Researcher: The target is a DUF1330 domain-containing protein from Alphaproteobacteria: MSERRYVRVVSLWIHPGQEAAFEAFEREAVRIMGRHGGQIDSAVRIALAEAGDPPFEVHVVSFPDRAAADSYASDPETMELRRQRAEIISRTEVLEGNPAGPYGG

The starting antibody Fv, numbered sequentially along its heavy (H:) and light (L:) chains, is: VH: EVQLVESGGGLVQPGGSLRLSCAASGFIYKLLPYHWVRQAPGKGLEWVASIEQYDSYTSYADSVKGRFTISADTSKNTAYLQMNSLRAEDTAVYYCAREGHEFREYWGQGTLVTVSS VL: DIQMTQSPSSLSASVGDRVTITCRASQSIYDDLAWYQQKPGKAPKLLIYSASKLQSGVPSRFSGSRSGTDFTLTISSLQPEDFATYYCQQYFNYPWTFGQGTKVEIK

Predicted structure:
Amino acid sequence: MSERRYVRVVSLWIHPGQEAAFEAFEREAVRIMGRHGGQIDSAVRIALAEAGDPPFEVHVVSFPDRAAADSYASDPETMELRRQRAEIISRTEVLEGNPAGPYGG
Amino acid sequence: EVQLVESGGGLVQPGGSLRLSCAASGFIYKLLPYHWVRQAPGKGLEWVASIEQYDSYTSYADSVKGRFTISADTSKNTAYLQMNSLRAEDTAVYYCAREGHEFREYWGQGTLVTVSS
Amino acid sequence: DIQMTQSPSSLSASVGDRVTITCRASQSIYDDLAWYQQKPGKAPKLLIYSASKLQSGVPSRFSGSRSGTDFTLTISSLQPEDFATYYCQQYFNYPWTFGQGTKVEIK
């Protein structure tokens, strides 16, 4: 049986003009989460729509388990980075899941 | 059906403690944030505390910092507000609110806390 | 802390009137502003989020707009069920703050 990682699907909305700040914020977040075994497995910038309010990006994030995600959240560097978040990120939605597939390749 | 039900309100003397609960049911997604908002008799709305469950980030109004603690138990779909060192000005109806997906928002009907000698 | 200055504190209006309520934020909050309606004995009901976006199930006579740090809720033609108290709330950053409310009363 394969080991299962703890997976989150994270939808992110940002304030106008914060694209570069968001990218810098996410690079720093990836560096910190790496110390806890976490990573962004996939990041998708959502194409603009004529109507609706789609997220700016959707990320698939994984950790070895829920405890590792909690350890990342408690990291002093994560807490410091969190102080910048309000200026950059206007909304976050999170789904939990498990790995599925592969469906090809 | 999506519901939030607050409980734990009541009459308490100044300096006392109460623990409020907000039981959530009908929510498909477990990591939605919880918020506590209160309203004193005849007054406006005042935000009290929030917890963002996915990273356990908590925030408090200055008026309650150091006295109140918000927490959540994801497995029980319940949030709590531990209120210590209560004062007369904490007298209010306490509402639990929760954000949902697609910008939906849900509120309970409130639980009354009265702090009086 | 971000203060939300809401005006007027009350107003009297007749069914069919156009009603305008304003909020001013003490600093930039982008579009991170919500408008709520509250009737006596009931929890608040979200009307508008992101300054101008109508919540599902809310009548189209409600609209919101922003100019800088000034935010406006408009009811284009007041209905009997719209007599209530209205609050703005910023959710840009903690602590979240509400305006002091506007009571809309029948004339």

Modeller: Every structure and change in binding here is a prediction, not a measurement.

Researcher: With the starting design as the template, does changing H: tyrosine 57 to arginine and H: phenylalanine 103 to tyrosine leave less affinity?

Modeller: Yes, far less is predicted. In CDR-H2, H:Tyr57 rests against target Arg82, whereas arginine only grazes it, perhaps through charge repulsion. In CDR-H3, H:Tyr103 hydrogen-bonds to target Asp53 and stays against Arg91, but loses the phenylalanine's contact with Trp13. H:Glu52 also loses its salt bridge to target Arg82.

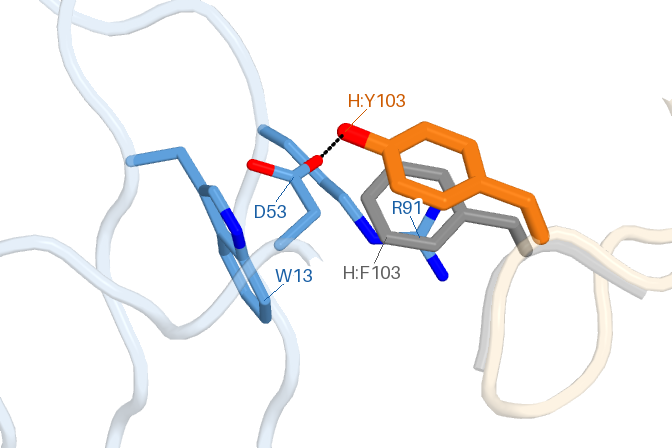
H: phenylalanine 103 to tyrosine beside target Trp13, Asp53 and Arg91, with the old side chain gray, the new orange and the target blue. The close-ups each come from a single predicted structure, whose polar contacts are dashed; the text goes by what most predictions agree on, which may be fewer bonds.

Researcher: Would H: leucine 32 to phenylalanine with H: glutamate 102 to glycine make the binder better?

Modeller: Probably, yes; this mutant becomes the template. In CDR-H1, the phenylalanine reaches target Glu93, where leucine had no stable contact. H:Gly102 keeps the hydrogen bond to Glu93, which needs only its backbone, and H:Glu99 gains a salt bridge to target Arg91. Either added packing or removing an acid near Glu93 could help.

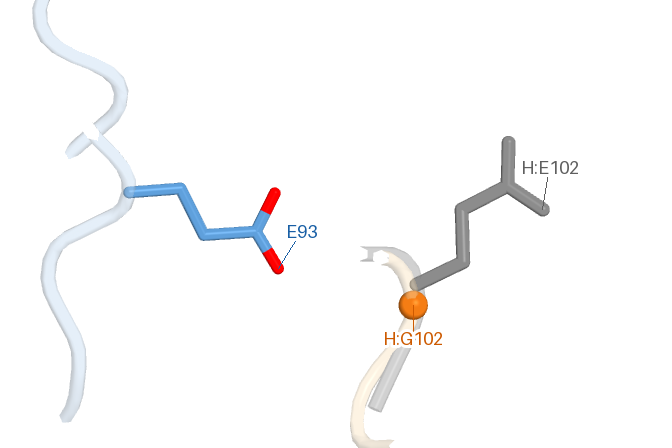
H: glutamate 102 to glycine beside target Glu93.

Researcher: Changing H: glutamate 52 to leucine and L: tyrosine 30 to histidine would impair recognition. True?

Modeller: True, predicted recognition is severely impaired. In the template, H:Glu52 pairs with target Arg82, while L:Tyr30 in CDR-L1 lies against target His15 and Pro16 and hydrogen-bonds to Gln18. Leucine cannot form a salt bridge and histidine has less reach, but the mutant has no reliable pose to confirm either explanation.

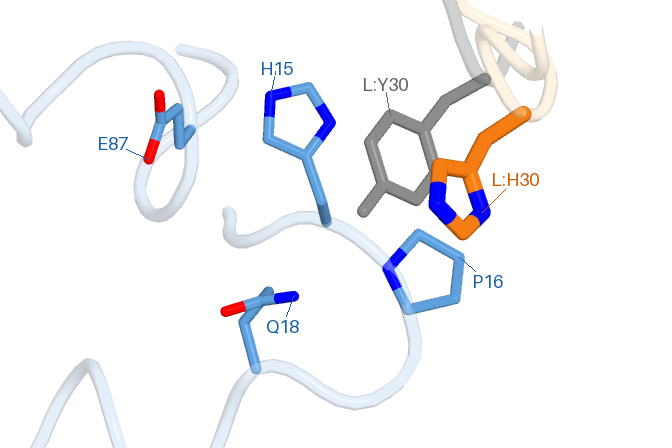
L: tyrosine 30 to histidine beside target His15, Pro16, Gln18 and Glu87.

Researcher: Is affinity lower with H: leucine 31 to phenylalanine and L: tyrosine 30 to arginine?

Modeller: Yes, the predicted drop is large. H:Leu31 sits against Val94 and Glu96 on a target strand, where a ring may be too bulky, and arginine replaces the aromatic face of L:Tyr30 with a flexible, charged chain. The mutant's placement is uncertain, so these remain guesses.

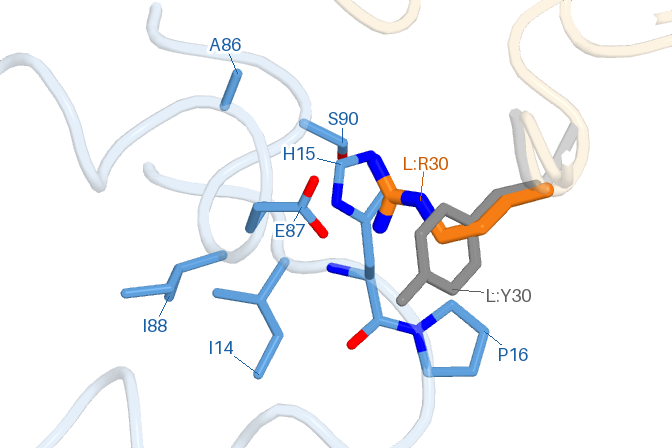
L: tyrosine 30 to arginine, overlaid on the template's pose, near target His15, Pro16, Ala86 and Glu87.

Researcher: Would H: tyrosine 29 to arginine with L: phenylalanine 92 to serine improve the binder?

Modeller: Probably not; it looks far worse. H:Arg29 still meets target Leu95, as the tyrosine did. In CDR-L3, however, L:Phe92 covers target His15, Ala86 and Glu87, and the small serine only brushes the first two. Neighbouring L:Tyr30 and L:Asn93 lose contacts too, as does H:Glu52, suggesting that the ring supports a wider patch.

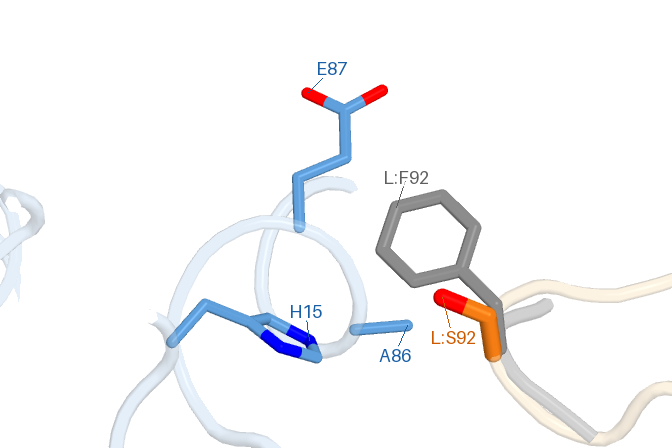
L: phenylalanine 92 to serine beside target His15, Ala86 and Glu87.

Researcher: H: lysine 30 to arginine with L: tyrosine 91 to aspartate would impair recognition. True?

Modeller: Not true; predicted recognition improves, and both edits join the template. Neither position, in CDR-H1 and CDR-L3 respectively, touches the target steadily before or after. L:Asp32 gains packing against target His15, and H:Gly100's backbone bond to target Arg91 gives way to one from H:His101. The H:Glu99 salt bridge and H:Phe103's contact with target Trp13 disappear, so the contacts do not clearly explain the gain.

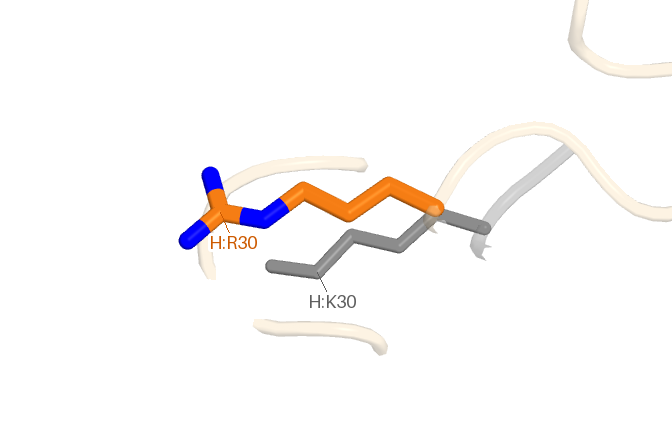
H: lysine 30 to arginine, with no target residue near enough to draw.

Researcher: Does the mutant with H: aspartate 55 to tyrosine and L: tyrosine 30 to threonine retain less affinity?

Modeller: Yes, it is expected to retain far less. H:Asp55 in CDR-H2 supplies a salt bridge to target Arg82, and L:Tyr30 now spans target His15, Pro16, Gln18 and Glu87. Tyrosine lacks the aspartate's charge and threonine is probably too short for that span, though no trustworthy pose emerges.

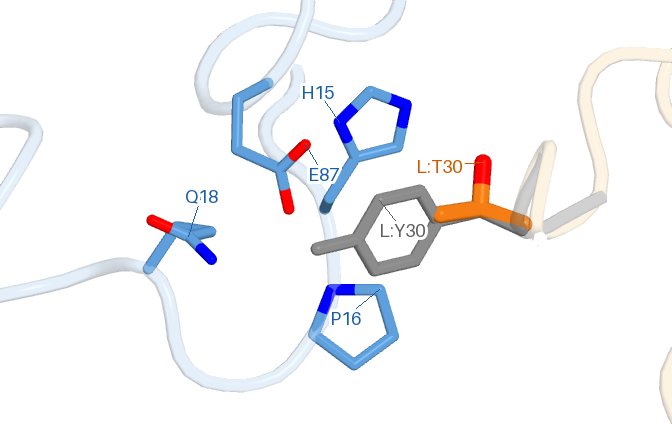
L: tyrosine 30 to threonine, overlaid on the template's pose, near target His15, Pro16, Gln18 and Glu87.

Researcher: Would H: leucine 31 to lysine with L: tyrosine 30 to valine make a better binder?

Modeller: Probably not; it looks much worse. H:Leu31 touches target Glu96, so lysine might offer a charge pair, but the mutant cannot be placed with confidence. Valine has neither the ring nor the hydroxyl of L:Tyr30, whose replacement is the common thread among the mutants with uncertain poses.

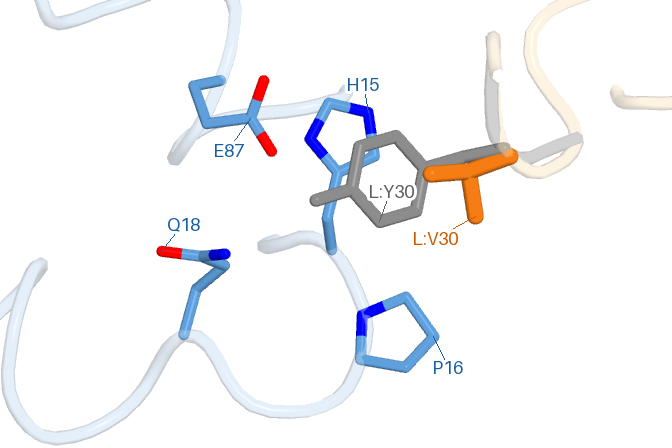
L: tyrosine 30 to valine, overlaid on the template's pose, near target His15, Pro16, Gln18 and Glu87.

Researcher: L: aspartate 32 to serine, with L: aspartate 91 back to tyrosine, would impair recognition. True?

Modeller: True, it is predicted to suffer. L:Asp32 hydrogen-bonds to target His15 and nestles against it, while the shorter, neutral serine hardly reaches. L:Tyr30 also lets go of target Glu87. Position 91 stays out of steady contact, but the reversion may still contribute.

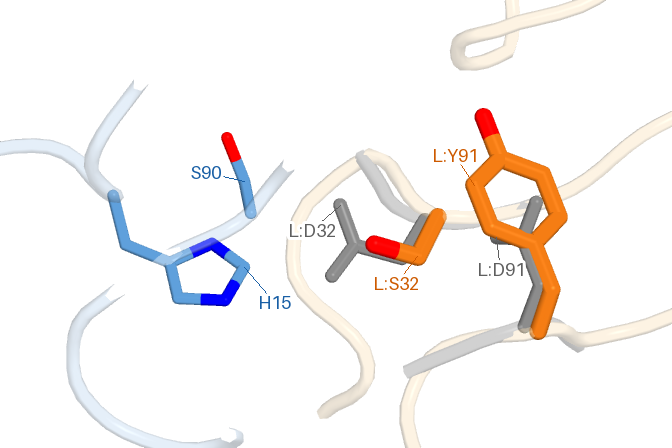
L: aspartate 32 to serine and L: aspartate 91 to tyrosine near target His15 and Ser90.

Researcher: Does affinity fall with H: tyrosine 57 to glutamine and L: proline 95 to serine?

Modeller: No, predicted affinity rises, making this the template. Glutamine preserves the packing against target Arg82 without the positive charge arginine brought. L: position 95 in CDR-L3 makes no lasting contact either way. H:Glu99 and H:Gly100 regain their bonds to target Arg91, replacing H:His101's, and H:Gly102 bonds to target Glu93 again. That may outweigh losing the H:Glu52 salt bridge and L:Tyr30's contact with target Pro16, though neither edit can be credited alone.

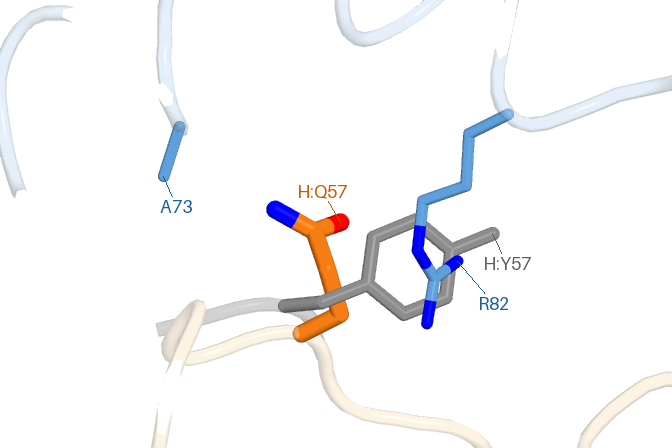
H: tyrosine 57 to glutamine beside target Ala73 and Arg82.

Researcher: Would L: asparagine 93 to serine with L: tyrosine 94 to arginine improve binding?

Modeller: Probably not; it looks worse. Both sit in CDR-L3, facing a target helix. Serine gives up the asparagine's contact with target Ala86. L:Tyr94 leans on target Arg82, and arginine puts a second positive charge there, which plausibly repels it.

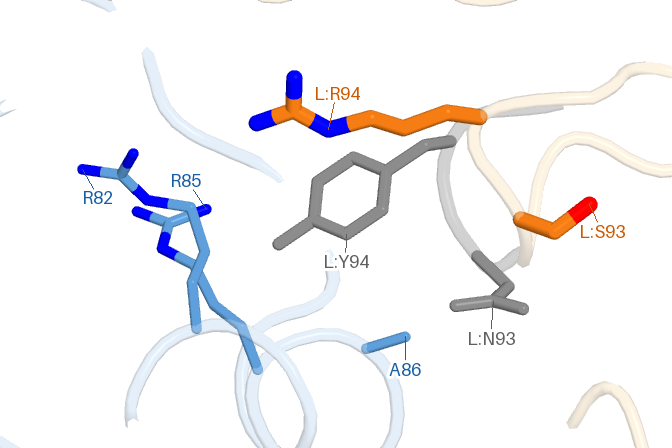
L: tyrosine 94 to arginine and L: asparagine 93 to serine near target Arg82, Arg85 and Ala86.

Researcher: H: aspartate 55 to tyrosine, this time with L: asparagine 93 to valine, would impair recognition. True?

Modeller: True, and the predicted loss is large. H:Tyr55 lies against target Arg82 and Arg85 and hydrogen-bonds to both, but forfeits the salt bridge. L:Val93 scarcely meets target Ala86, and L:Tyr30 loses its packing on target Glu87. Extra hydrogen bonds apparently do not compensate.

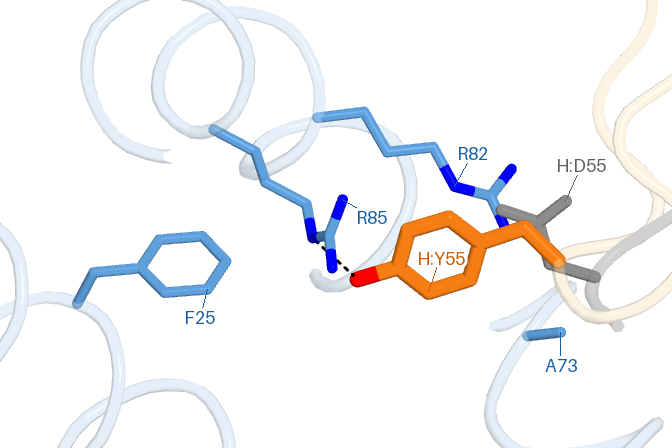
H: aspartate 55 to tyrosine among target Phe25, Ala73, Arg82 and Arg85.

Researcher: Is less affinity retained with H: phenylalanine 32 to alanine and H: glycine 100 to serine?

Modeller: Yes, far less in the prediction. H:Phe32 now covers target Glu93 and Leu95, and alanine reaches neither. H:Ser100 keeps the backbone bond to target Arg91, but H:Glu99 loses its salt bridge, and H:His101 and H:Phe103 their bonds to target Glu93. Either edit might unsettle CDR-H3.

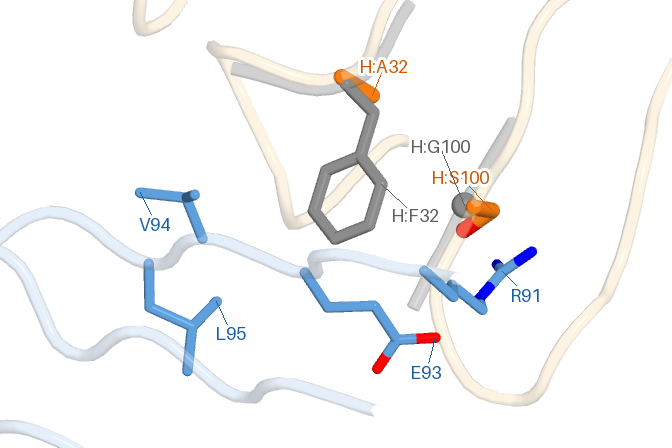
H: phenylalanine 32 to alanine and H: glycine 100 to serine along target Arg91, Glu93, Val94 and Leu95.

Researcher: Would H: tyrosine 29 to valine with H: phenylalanine 103 to isoleucine make the binder better?

Modeller: Probably not; it looks far worse. H:Val29 still touches target Leu95. H:Phe103 contacts target Trp13, Asp53 and Arg91 and bonds through its backbone to Glu93; isoleucine keeps only Arg91. H:Glu99 and H:Gly100 lose their bonds to that arginine too, so a flat ring may help seat the loop.

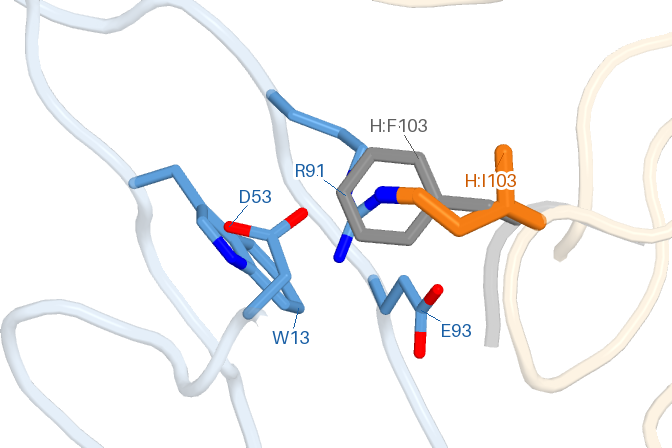
H: phenylalanine 103 to isoleucine beside target Trp13, Asp53, Arg91 and Glu93.

Researcher: H: glutamate 99 to glutamine with L: tyrosine 30 to lysine would impair recognition. True?

Modeller: True, predicted recognition declines. Neutral glutamine loses the salt bridge to target Arg91. L:Lys30 keeps the tyrosine's packing on target His15 and Glu87 and turns the hydrogen bond with Glu87 into a salt bridge, but L:Asp32 and L:Phe92 lose their packing on His15.

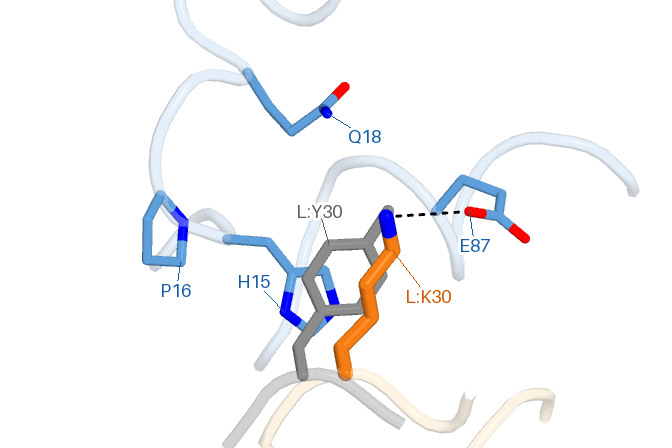
L: tyrosine 30 to lysine beside target His15, Pro16, Gln18 and Glu87.

Researcher: Which design is best overall?

Modeller: The current template, predicted to bind far better than the start, with a confident interface. It carries H:Arg30, which here forms a salt bridge to target Glu96, plus H:Phe32, H:Gln57, H:Gly102, L:Asp91 and L:Ser95: VH: EVQLVESGGGLVQPGGSLRLSCAASGFIYRLFPYHWVRQAPGKGLEWVASIEQYDSQTSYADSVKGRFTISADTSKNTAYLQMNSLRAEDTAVYYCAREGHGFREYWGQGTLVTVSS VL: DIQMTQSPSSLSASVGDRVTITCRASQSIYDDLAWYQQKPGKAPKLLIYSASKLQSGVPSRFSGSRSGTDFTLTISSLQPEDFATYYCQQDFNYSWTFGQGTKVEIK

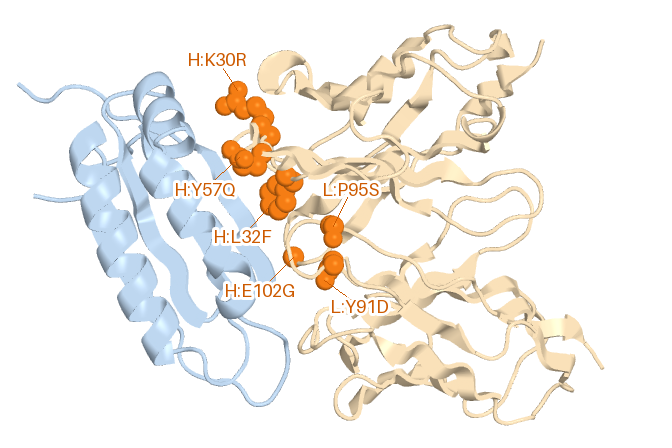
The final complex, with the target pale blue, the binder pale orange and the changed side chains as orange spheres.

Researcher: What does this target want from a binder?

Modeller: Along the target strand from Arg91 to Glu96, the predictions favor an acid at H:99, glycines at H:100 and H:102 making backbone bonds, phenylalanines at H:32 and H:103, and leucine at H:31. H:Tyr54, never edited, also grips that strand and target Arg85. Around target Arg82 they favor H:Asp55, with uncharged H:Gln57 and L:Tyr94. Around target His15, Ala86 and Glu87 they favor the rings of L:Tyr30 and L:Phe92, supported by L:Asp32 and L:Asn93.

They disfavor positive charges beside target Arg82, neutralizing H:Asp55 or H:Glu99, and replacing L:Tyr30 or the interface phenylalanines. Because the edits come in pairs, each single-position preference is an inference.